# Minibinder variants against an actinomycete DUF3303 protein

The target was a DUF3303 domain-containing protein from Actinomycetes.

Target sequence: MLFHIKQSHAPADCPFGSGGSRSLFDGDHPDVTVHGYWLAFPQHTTYLVVETDDIAHLQAFLKPGAGVTLCEITPVSDRPVAPHR

Starting binder sequence: MSDREKVEEIARRIFGDVKAEKEFRPEGDNYVLIQKIGQFKLILHVPKEVVESREGIDAFVDQFQ

Predicted starting complex, target first:
């Protein structure tokens, strides 16, 4: 299942010069596939698209940024959808 | 079932059973359910029309499977 993650931090907590935005998540987590990430500087926000089969994996994936980030997690789809109305 | 209960069922099919503080509100043409787990927010937007039928609910969930 695919999830979009908006991971934000306060300017005072910015990881610039100490590992950057990449230090705020565990990109090597074996059960979370990172399909992409994008930095929205200077908004102090990283947008990610990740894949996992259990939401508990996302808690571990986001652990490095715990205490300094807020994470909004939304399900997304890569399949064509034709909503009928 | 209430529309809130239907949206919570959808969330359970997408995110699984999570122990979270829940917020539910209408927002334009959607319902919004937010499940708060520490610093994380699980955010689900469901078109109000989706909860009008079982077929709508199943099709909505299936797009994420």
């Amino acid at each position: 299942m695919l999830f979009h993650i908006k991971q934000s931090h306060a300017p005072a907590d910015c990881p610039f010069g100490s590992g950057g935005s990449r230090s705020l998540f565990d990109g090597d987590h074996p059960d979370v596939t990172v399909h992409g990430y994008w930095l929205a500087f200077p908004q102090h926000t990283t947008y990610l698209v990740v894949e996992t089969d259990d939401i508990a994996h996302l808690q571990a994936f986001l652990k490095p940024g715990a205490g300094v980030t807020l994470c909004e997690i939304t399900p997304v789809s890569d399949r064509p959808v034709a909503p009928h109305r | 079932m209430s529309d809130r209960e239907k949206v919570e069922e959808i969330a359970r099919r997408i995110f699984g059973d999570v122990k979270a503080e829940k917020e539910f509100r209408p927002e334009g043409d959607n319902y919004v359910l937010i499940q708060k787990i520490g610093q994380f927010k699980l955010i689900l937007h469901v078109p109000k029309e989706v909860v009008e039928s079982r077929e709508g609910i199943d099709a909505f969930v299936d797009q994420f499977q």

All structures and effects described here were computed, with each outcome drawn from a comparison of predicted interfaces rather than from measurement.

## Val18 to Trp, Ile43 to Thr and Asp62 to Trp

These three binder mutations together decreased predicted affinity relative to the starting design, which remained the incumbent. Trp18 reached the target's Ile55, Ala56 and Gln59, where valine had only grazed Ile55. Trp62 lay against target Arg79 and formed a backbone hydrogen bond with it, while Thr43 kept isoleucine's contacts with target Glu72 and Ile73. The added contacts did not explain the decrease, and no single mutation could be blamed.

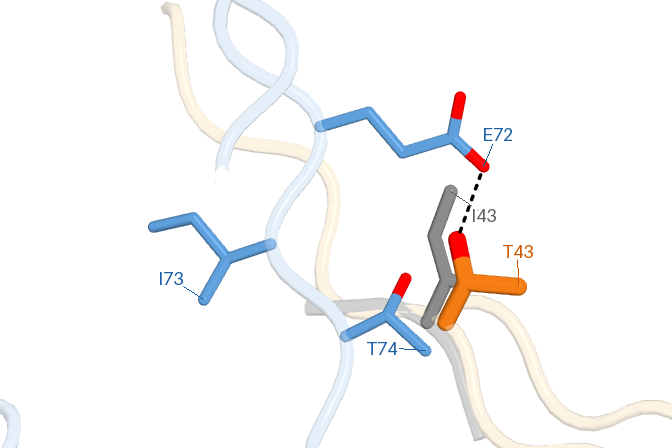
Ile43 to Thr beside target Glu72, Ile73 and Thr74, with the old side chain gray, the new one orange and target residues blue. Here and below, any dashes link polar atoms that lie close in one sampled model; the text goes by what most predictions agree on, which may be fewer bonds.

## Phe40 to Leu

Leucine at position 40, in the binder's third strand, increased predicted affinity, and this variant became the incumbent. Both side chains nestled among the target's Gln59, Leu62, Cys71 and Ile73, between a helix and a strand. With the partners unchanged, the likely explanation was fit: a smaller, more flexible hydrophobic group may have settled there more easily than a rigid ring.

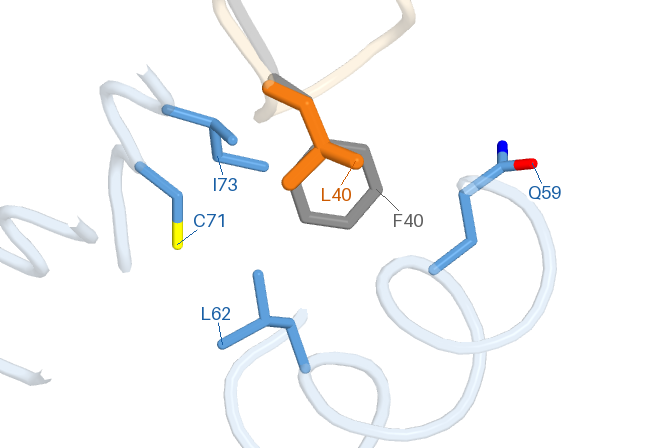
Phe40 to Leu among target Gln59, Leu62, Cys71 and Ile73.

## Ile43 to Trp

Predicted affinity decreased with tryptophan at binder position 43, and the mutation was dropped. It still rested on target Glu72 and paired its backbone with Ile73, but the incumbent's backbone hydrogen bond to target Thr74 disappeared. The bulky indole found no new partner and may have disturbed the alignment of the strands.

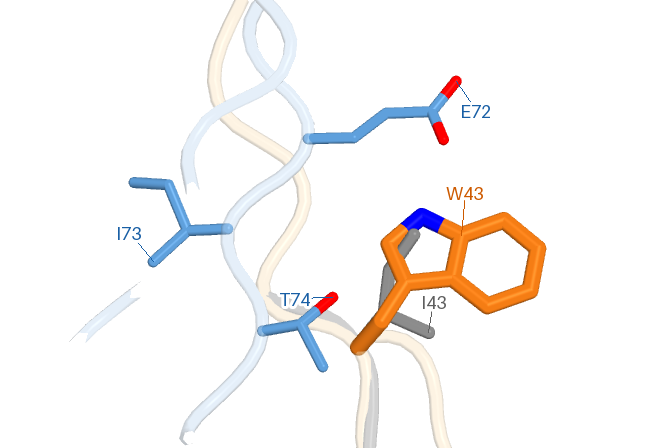
Ile43 to Trp near target Glu72, Ile73 and Thr74.

## Ile14 to Val, Phe15 to Trp and Ile43 to Gly

This combination caused a large decrease in predicted affinity and was discarded. In the binder's first helix, Val14 retained target Met1 and Pro75, whereas Trp15 kept Pro75 but lost Phe3. Gly43 preserved the backbone hydrogen bonds but had no side chain to lay on target Glu72, and binder Phe64 lost touch with target Met1. Both the thinner packing and glycine's poor strand propensity could have contributed, but their effects were not separated.

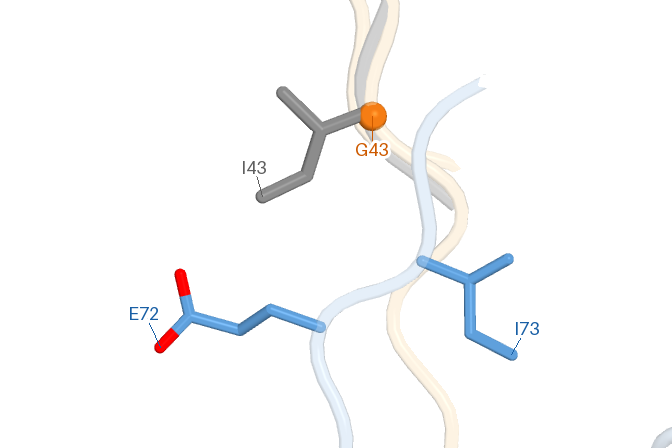
Ile43 to Gly next to target Glu72 and Ile73.

## Phe15 to Ile

Changing binder Phe15 alone to isoleucine decreased predicted affinity sharply, so phenylalanine stayed. The ring had touched target Phe3 and Pro75, but isoleucine reached only Pro75. In the binder's third helix, Gln63 also lost target Val81 and Phe64 lost target Met1. This suggested that Phe15 both supplied an aromatic contact and supported neighboring packing, a role poorly suited to a shorter, beta-branched side chain.

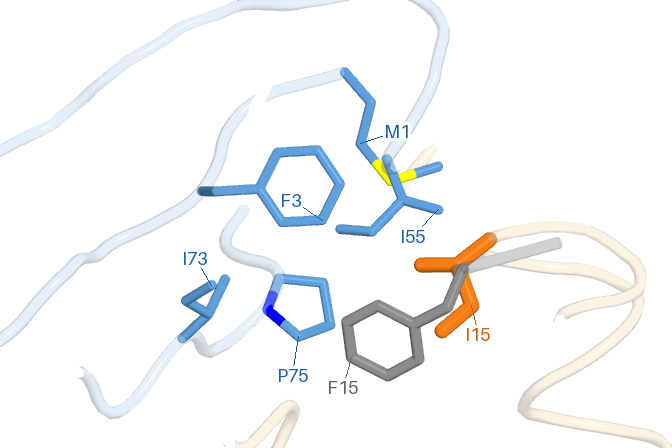
Phe15 to Ile with target Met1, Phe3, Ile55, Ile73 and Pro75.

## Leu42 to Phe

Predicted affinity was essentially unchanged by phenylalanine at binder position 42, and the incumbent stood. The ring covered target Ile55 and Ile73, as leucine had. Elsewhere, binder Val18 gained contact with target Ile55 while binder Gln63 lost target Val81. This hydrophobic patch apparently had room for either side chain.

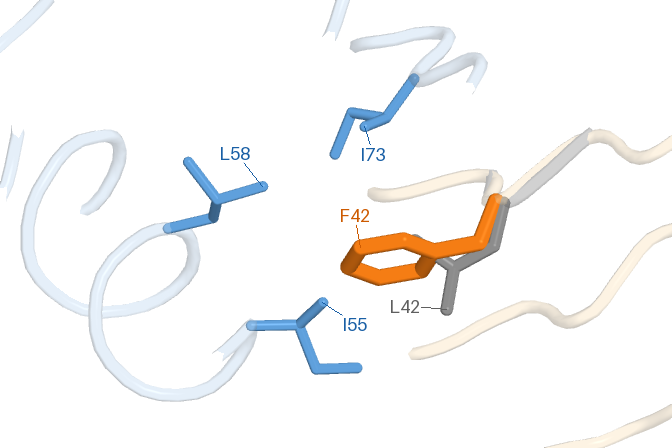
Leu42 to Phe facing target Ile55, Leu58 and Ile73.

## Leu42 to Val

Valine at the same position decreased predicted affinity and was not kept. It still touched target Ile55 and Ile73, and binder Phe15 gained Ile55, but binder Ile14 lost target Pro75 and binder Gln39 lost target Ala66. Since leucine and phenylalanine were both tolerated, valine was probably too short to fill the space without shifts elsewhere.

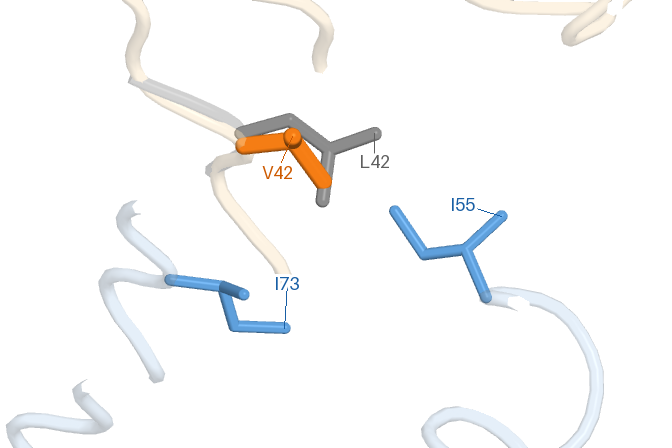
Leu42 to Val facing target Ile55 and Ile73.

## Phe15 to Leu

Replacing binder Phe15 with leucine decreased predicted affinity, leaving the incumbent in place. The loss was smaller than with isoleucine, perhaps because leucine kept target Phe3 and Pro75 and added Ile55. Once again, though, binder Gln63 lost target Val81 and binder Phe64 lost target Met1. Hydrophobicity alone seemed insufficient to replace the shape of the phenyl ring.

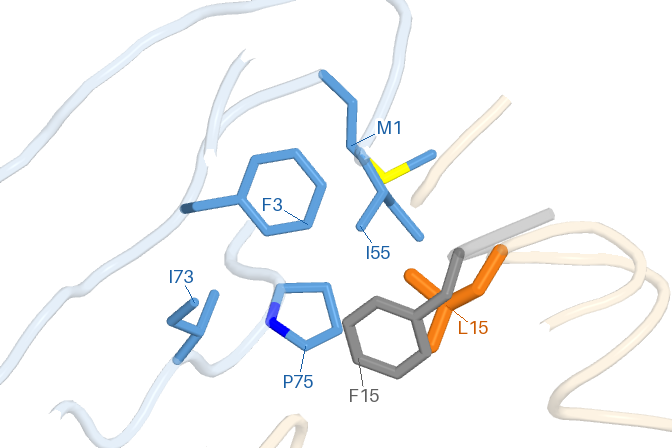
Phe15 to Leu with target Met1, Phe3, Ile55, Ile73 and Pro75.

## Gln39 to Asn

Shortening Gln39, in the loop before the binder's third strand, to asparagine increased predicted affinity and produced a new incumbent. Both residues touched target Ala66, hydrogen-bonded to Thr69 and paired backbones with Cys71. Asparagine exchanged glutamine's hydrogen bond to the backbone of target Leu62 for one to the backbone of Thr69. The shorter amide plausibly matched that target loop better, with less flexibility to lose on binding.

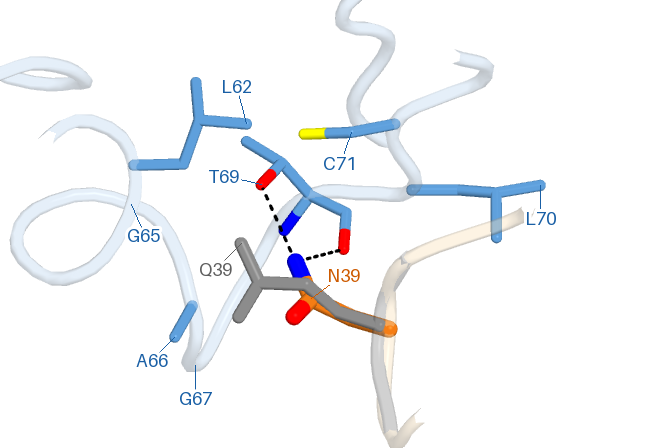
Gln39 to Asn near target Leu62, Ala66, Thr69 and Cys71.

## Asn39 to Glu

With glutamate at binder position 39, predicted affinity decreased, so asparagine was retained. Glutamate kept target Ala66 and the backbone pairing with Cys71, and it added packing and a hydrogen bond at Gly67, but all hydrogen bonding to Thr69 vanished. A carboxylate cannot donate hydrogen bonds as an amide does, and its charge may have been costly to shield from water.

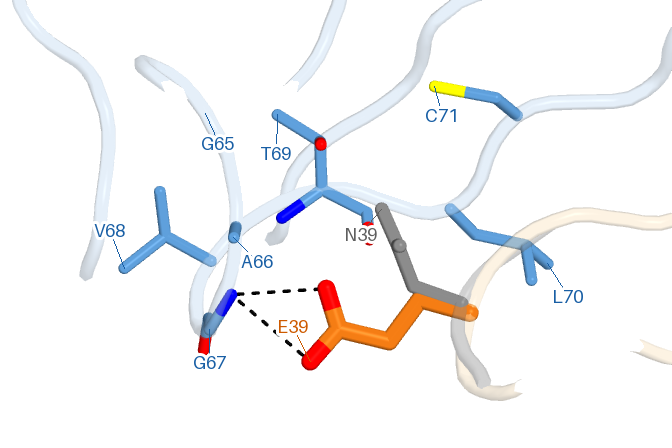
Asn39 to Glu near target Ala66, Gly67, Thr69 and Cys71.

## Lys41 to Arg, Leu42 to Phe and Glu49 to Trp

Predicted affinity increased with this trio, and all three mutations entered the incumbent. Arg41 kept lysine's backbone pairing with target Cys71 and Ile73 and its packing on Glu72, and extended to Leu70. Phe42 covered target Ile55 and Ile73 as before. Trp49, in the binder's second helix, lay against target Pro83, which glutamate had merely brushed. Binder Phe15 and Val18 also gained target Ile55.

Phe42 alone had been neutral in an earlier incumbent, which hinted at arginine's broader reach or tryptophan's packing on proline as the source of the gain. Neither was tested alone, however, and the mutations may have acted jointly.

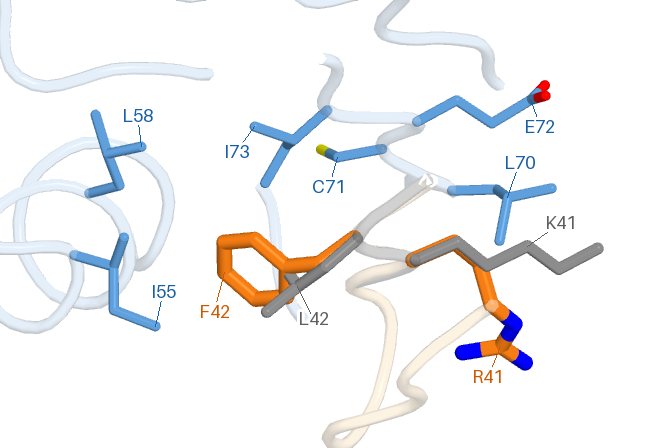
Lys41 to Arg and Leu42 to Phe against target Ile55, Leu70, Cys71, Glu72 and Ile73.

## Ile43 to Leu

Leucine at binder position 43 left predicted affinity about level, and isoleucine stayed. Packing on target Glu72 and backbone pairing with Ile73 were both preserved. Given the earlier decrease with tryptophan, moderate size appeared to matter more here than the pattern of branching.

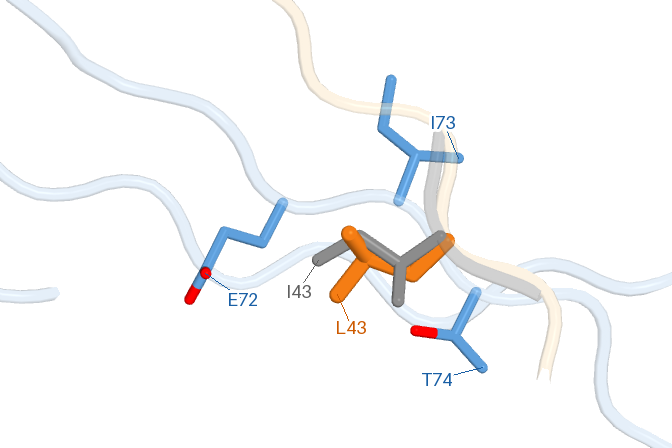
Ile43 to Leu beside target Glu72, Ile73 and Thr74.

## Phe64 to Tyr

Adding a hydroxyl to binder Phe64 made little difference to predicted affinity, and the variant was not adopted. Either ring sat against target Met1, Pro75, Val76 and Ser77. The hydroxyl made no hydrogen bond to the target, so the shared ring presumably did the work.

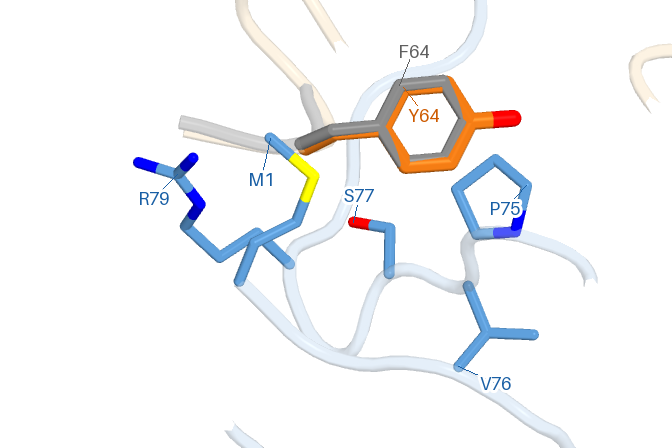
Phe64 to Tyr with target Met1, Pro75, Val76, Ser77 and Arg79.

## Val18 to Tyr, Phe42 to Leu and Gln63 to Leu

Together these mutations decreased predicted affinity, and none was carried forward. Tyr18 kept target Ile55 and added a hydrogen bond to Asp54, while Leu42 retained Ile55 and Ile73. Leu63 stayed on target Ser77, traded Pro80 for Val81 and added a backbone hydrogen bond to Arg79. Binder Trp49 and Asp62 gained target His84 and Arg79, respectively, but binder Phe15 lost target Ile55. That loss may have mattered, although the contacts offered no clear explanation or single culprit.

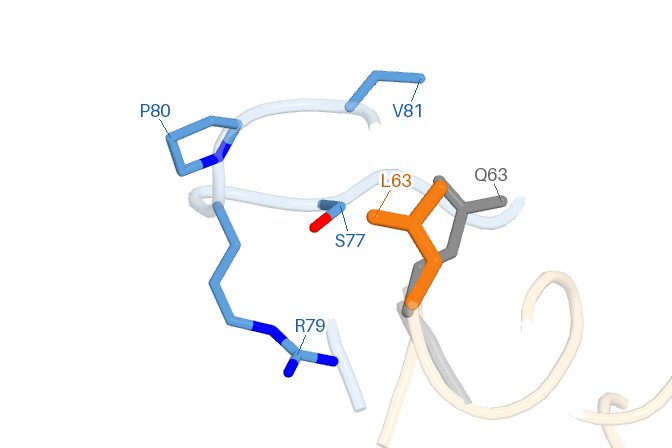
Gln63 to Leu near target Ser77, Arg79, Pro80 and Val81.

## Ala59 to Gly

Glycine at position 59, in the binder's third helix, had no clear effect on predicted affinity, so the incumbent was kept. Alanine had only skimmed target Val81, and glycine made no persistent contact. The methyl group evidently contributed little to the modelled interface.

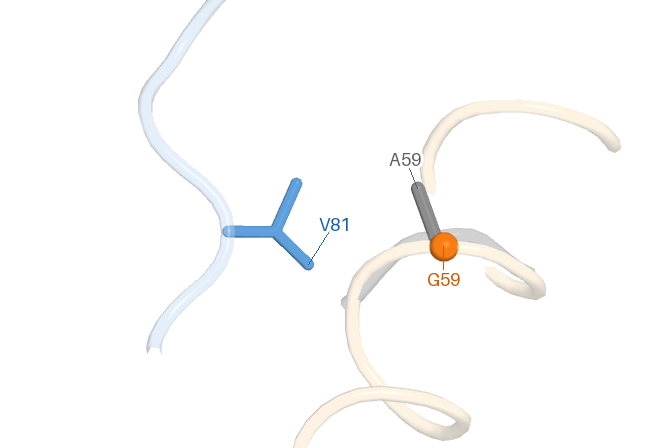
Ala59 to Gly opposite target Val81.

## Ala59 to Ile

Predicted affinity held roughly steady with isoleucine at that position, and alanine remained. Despite its extra bulk, isoleucine made only the same glancing contact with target Val81. The position seemed too peripheral for side-chain size to matter much.

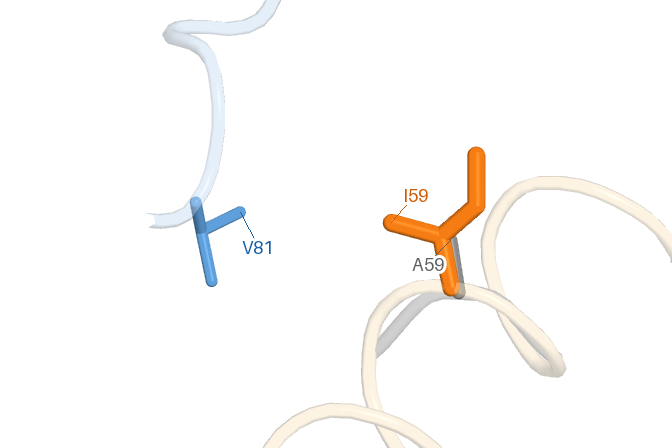
Ala59 to Ile opposite target Val81.

## Leu40 to Tyr

Tyrosine at binder position 40 brought a steep decrease in predicted affinity and was rejected. It kept leucine's partners, target Gln59, Leu62, Cys71 and Ile73, and even hydrogen-bonded to the backbone of Gln59. Because phenylalanine had also trailed leucine, crowding was a reasonable inference, perhaps compounded by placing a polar hydroxyl in a largely hydrophobic site.

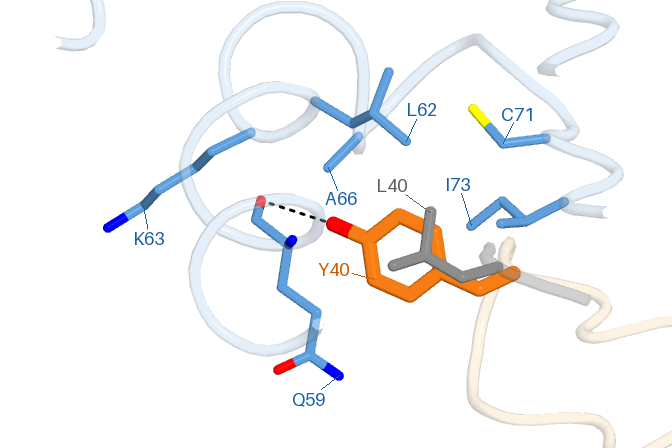
Leu40 to Tyr among target Gln59, Leu62, Cys71 and Ile73.

## The resulting design

The best design carried Gln39 to Asn, Phe40 to Leu, Lys41 to Arg, Leu42 to Phe and Glu49 to Trp. Its predicted affinity was far higher than that of the starting design, and its interface was modelled with confidence.

Final binder sequence: MSDREKVEEIARRIFGDVKAEKEFRPEGDNYVLIQKIGNLRFILHVPKWVVESREGIDAFVDQFQ

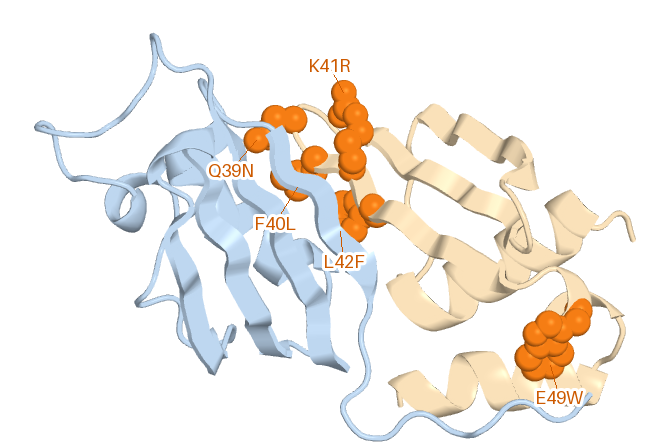
The final complex, with the target pale blue, the binder pale orange and side chains differing from the start shown as orange spheres.

## What the predictions favored on this target

The modelled interface centered on backbone pairing of binder residues 39, 41 and 43 with target Cys71 and Ile73. Along that stretch, the predictions favored a short neutral amide at binder position 39 for target Thr69, leucine at 40 beside target Leu62, leucine or phenylalanine at 42 over target Ile55 and Ile73, and isoleucine or leucine at 43 on target Glu72. Binder Arg41 and Trp49 extended the contact to target Leu70 and Pro83, but were supported only as part of a combination.

Around target Met1, Phe3 and Pro75, the predictions favored keeping binder Phe15, flanked by Ile14 and either phenylalanine or tyrosine at 64. Binder position 59 was indifferent to the changes tried.

The binder substitutions to avoid were isoleucine or leucine at 15, glutamate at 39, aromatic rings at 40 (especially tyrosine), valine at 42 and tryptophan at 43. Both combinations with a large aromatic at 18 also lost ground, though that residue's role was never isolated. Added contacts and hydrogen bonds often accompanied lower predicted affinity, so a side chain's fit appeared to be a better guide than how much of the target it touched.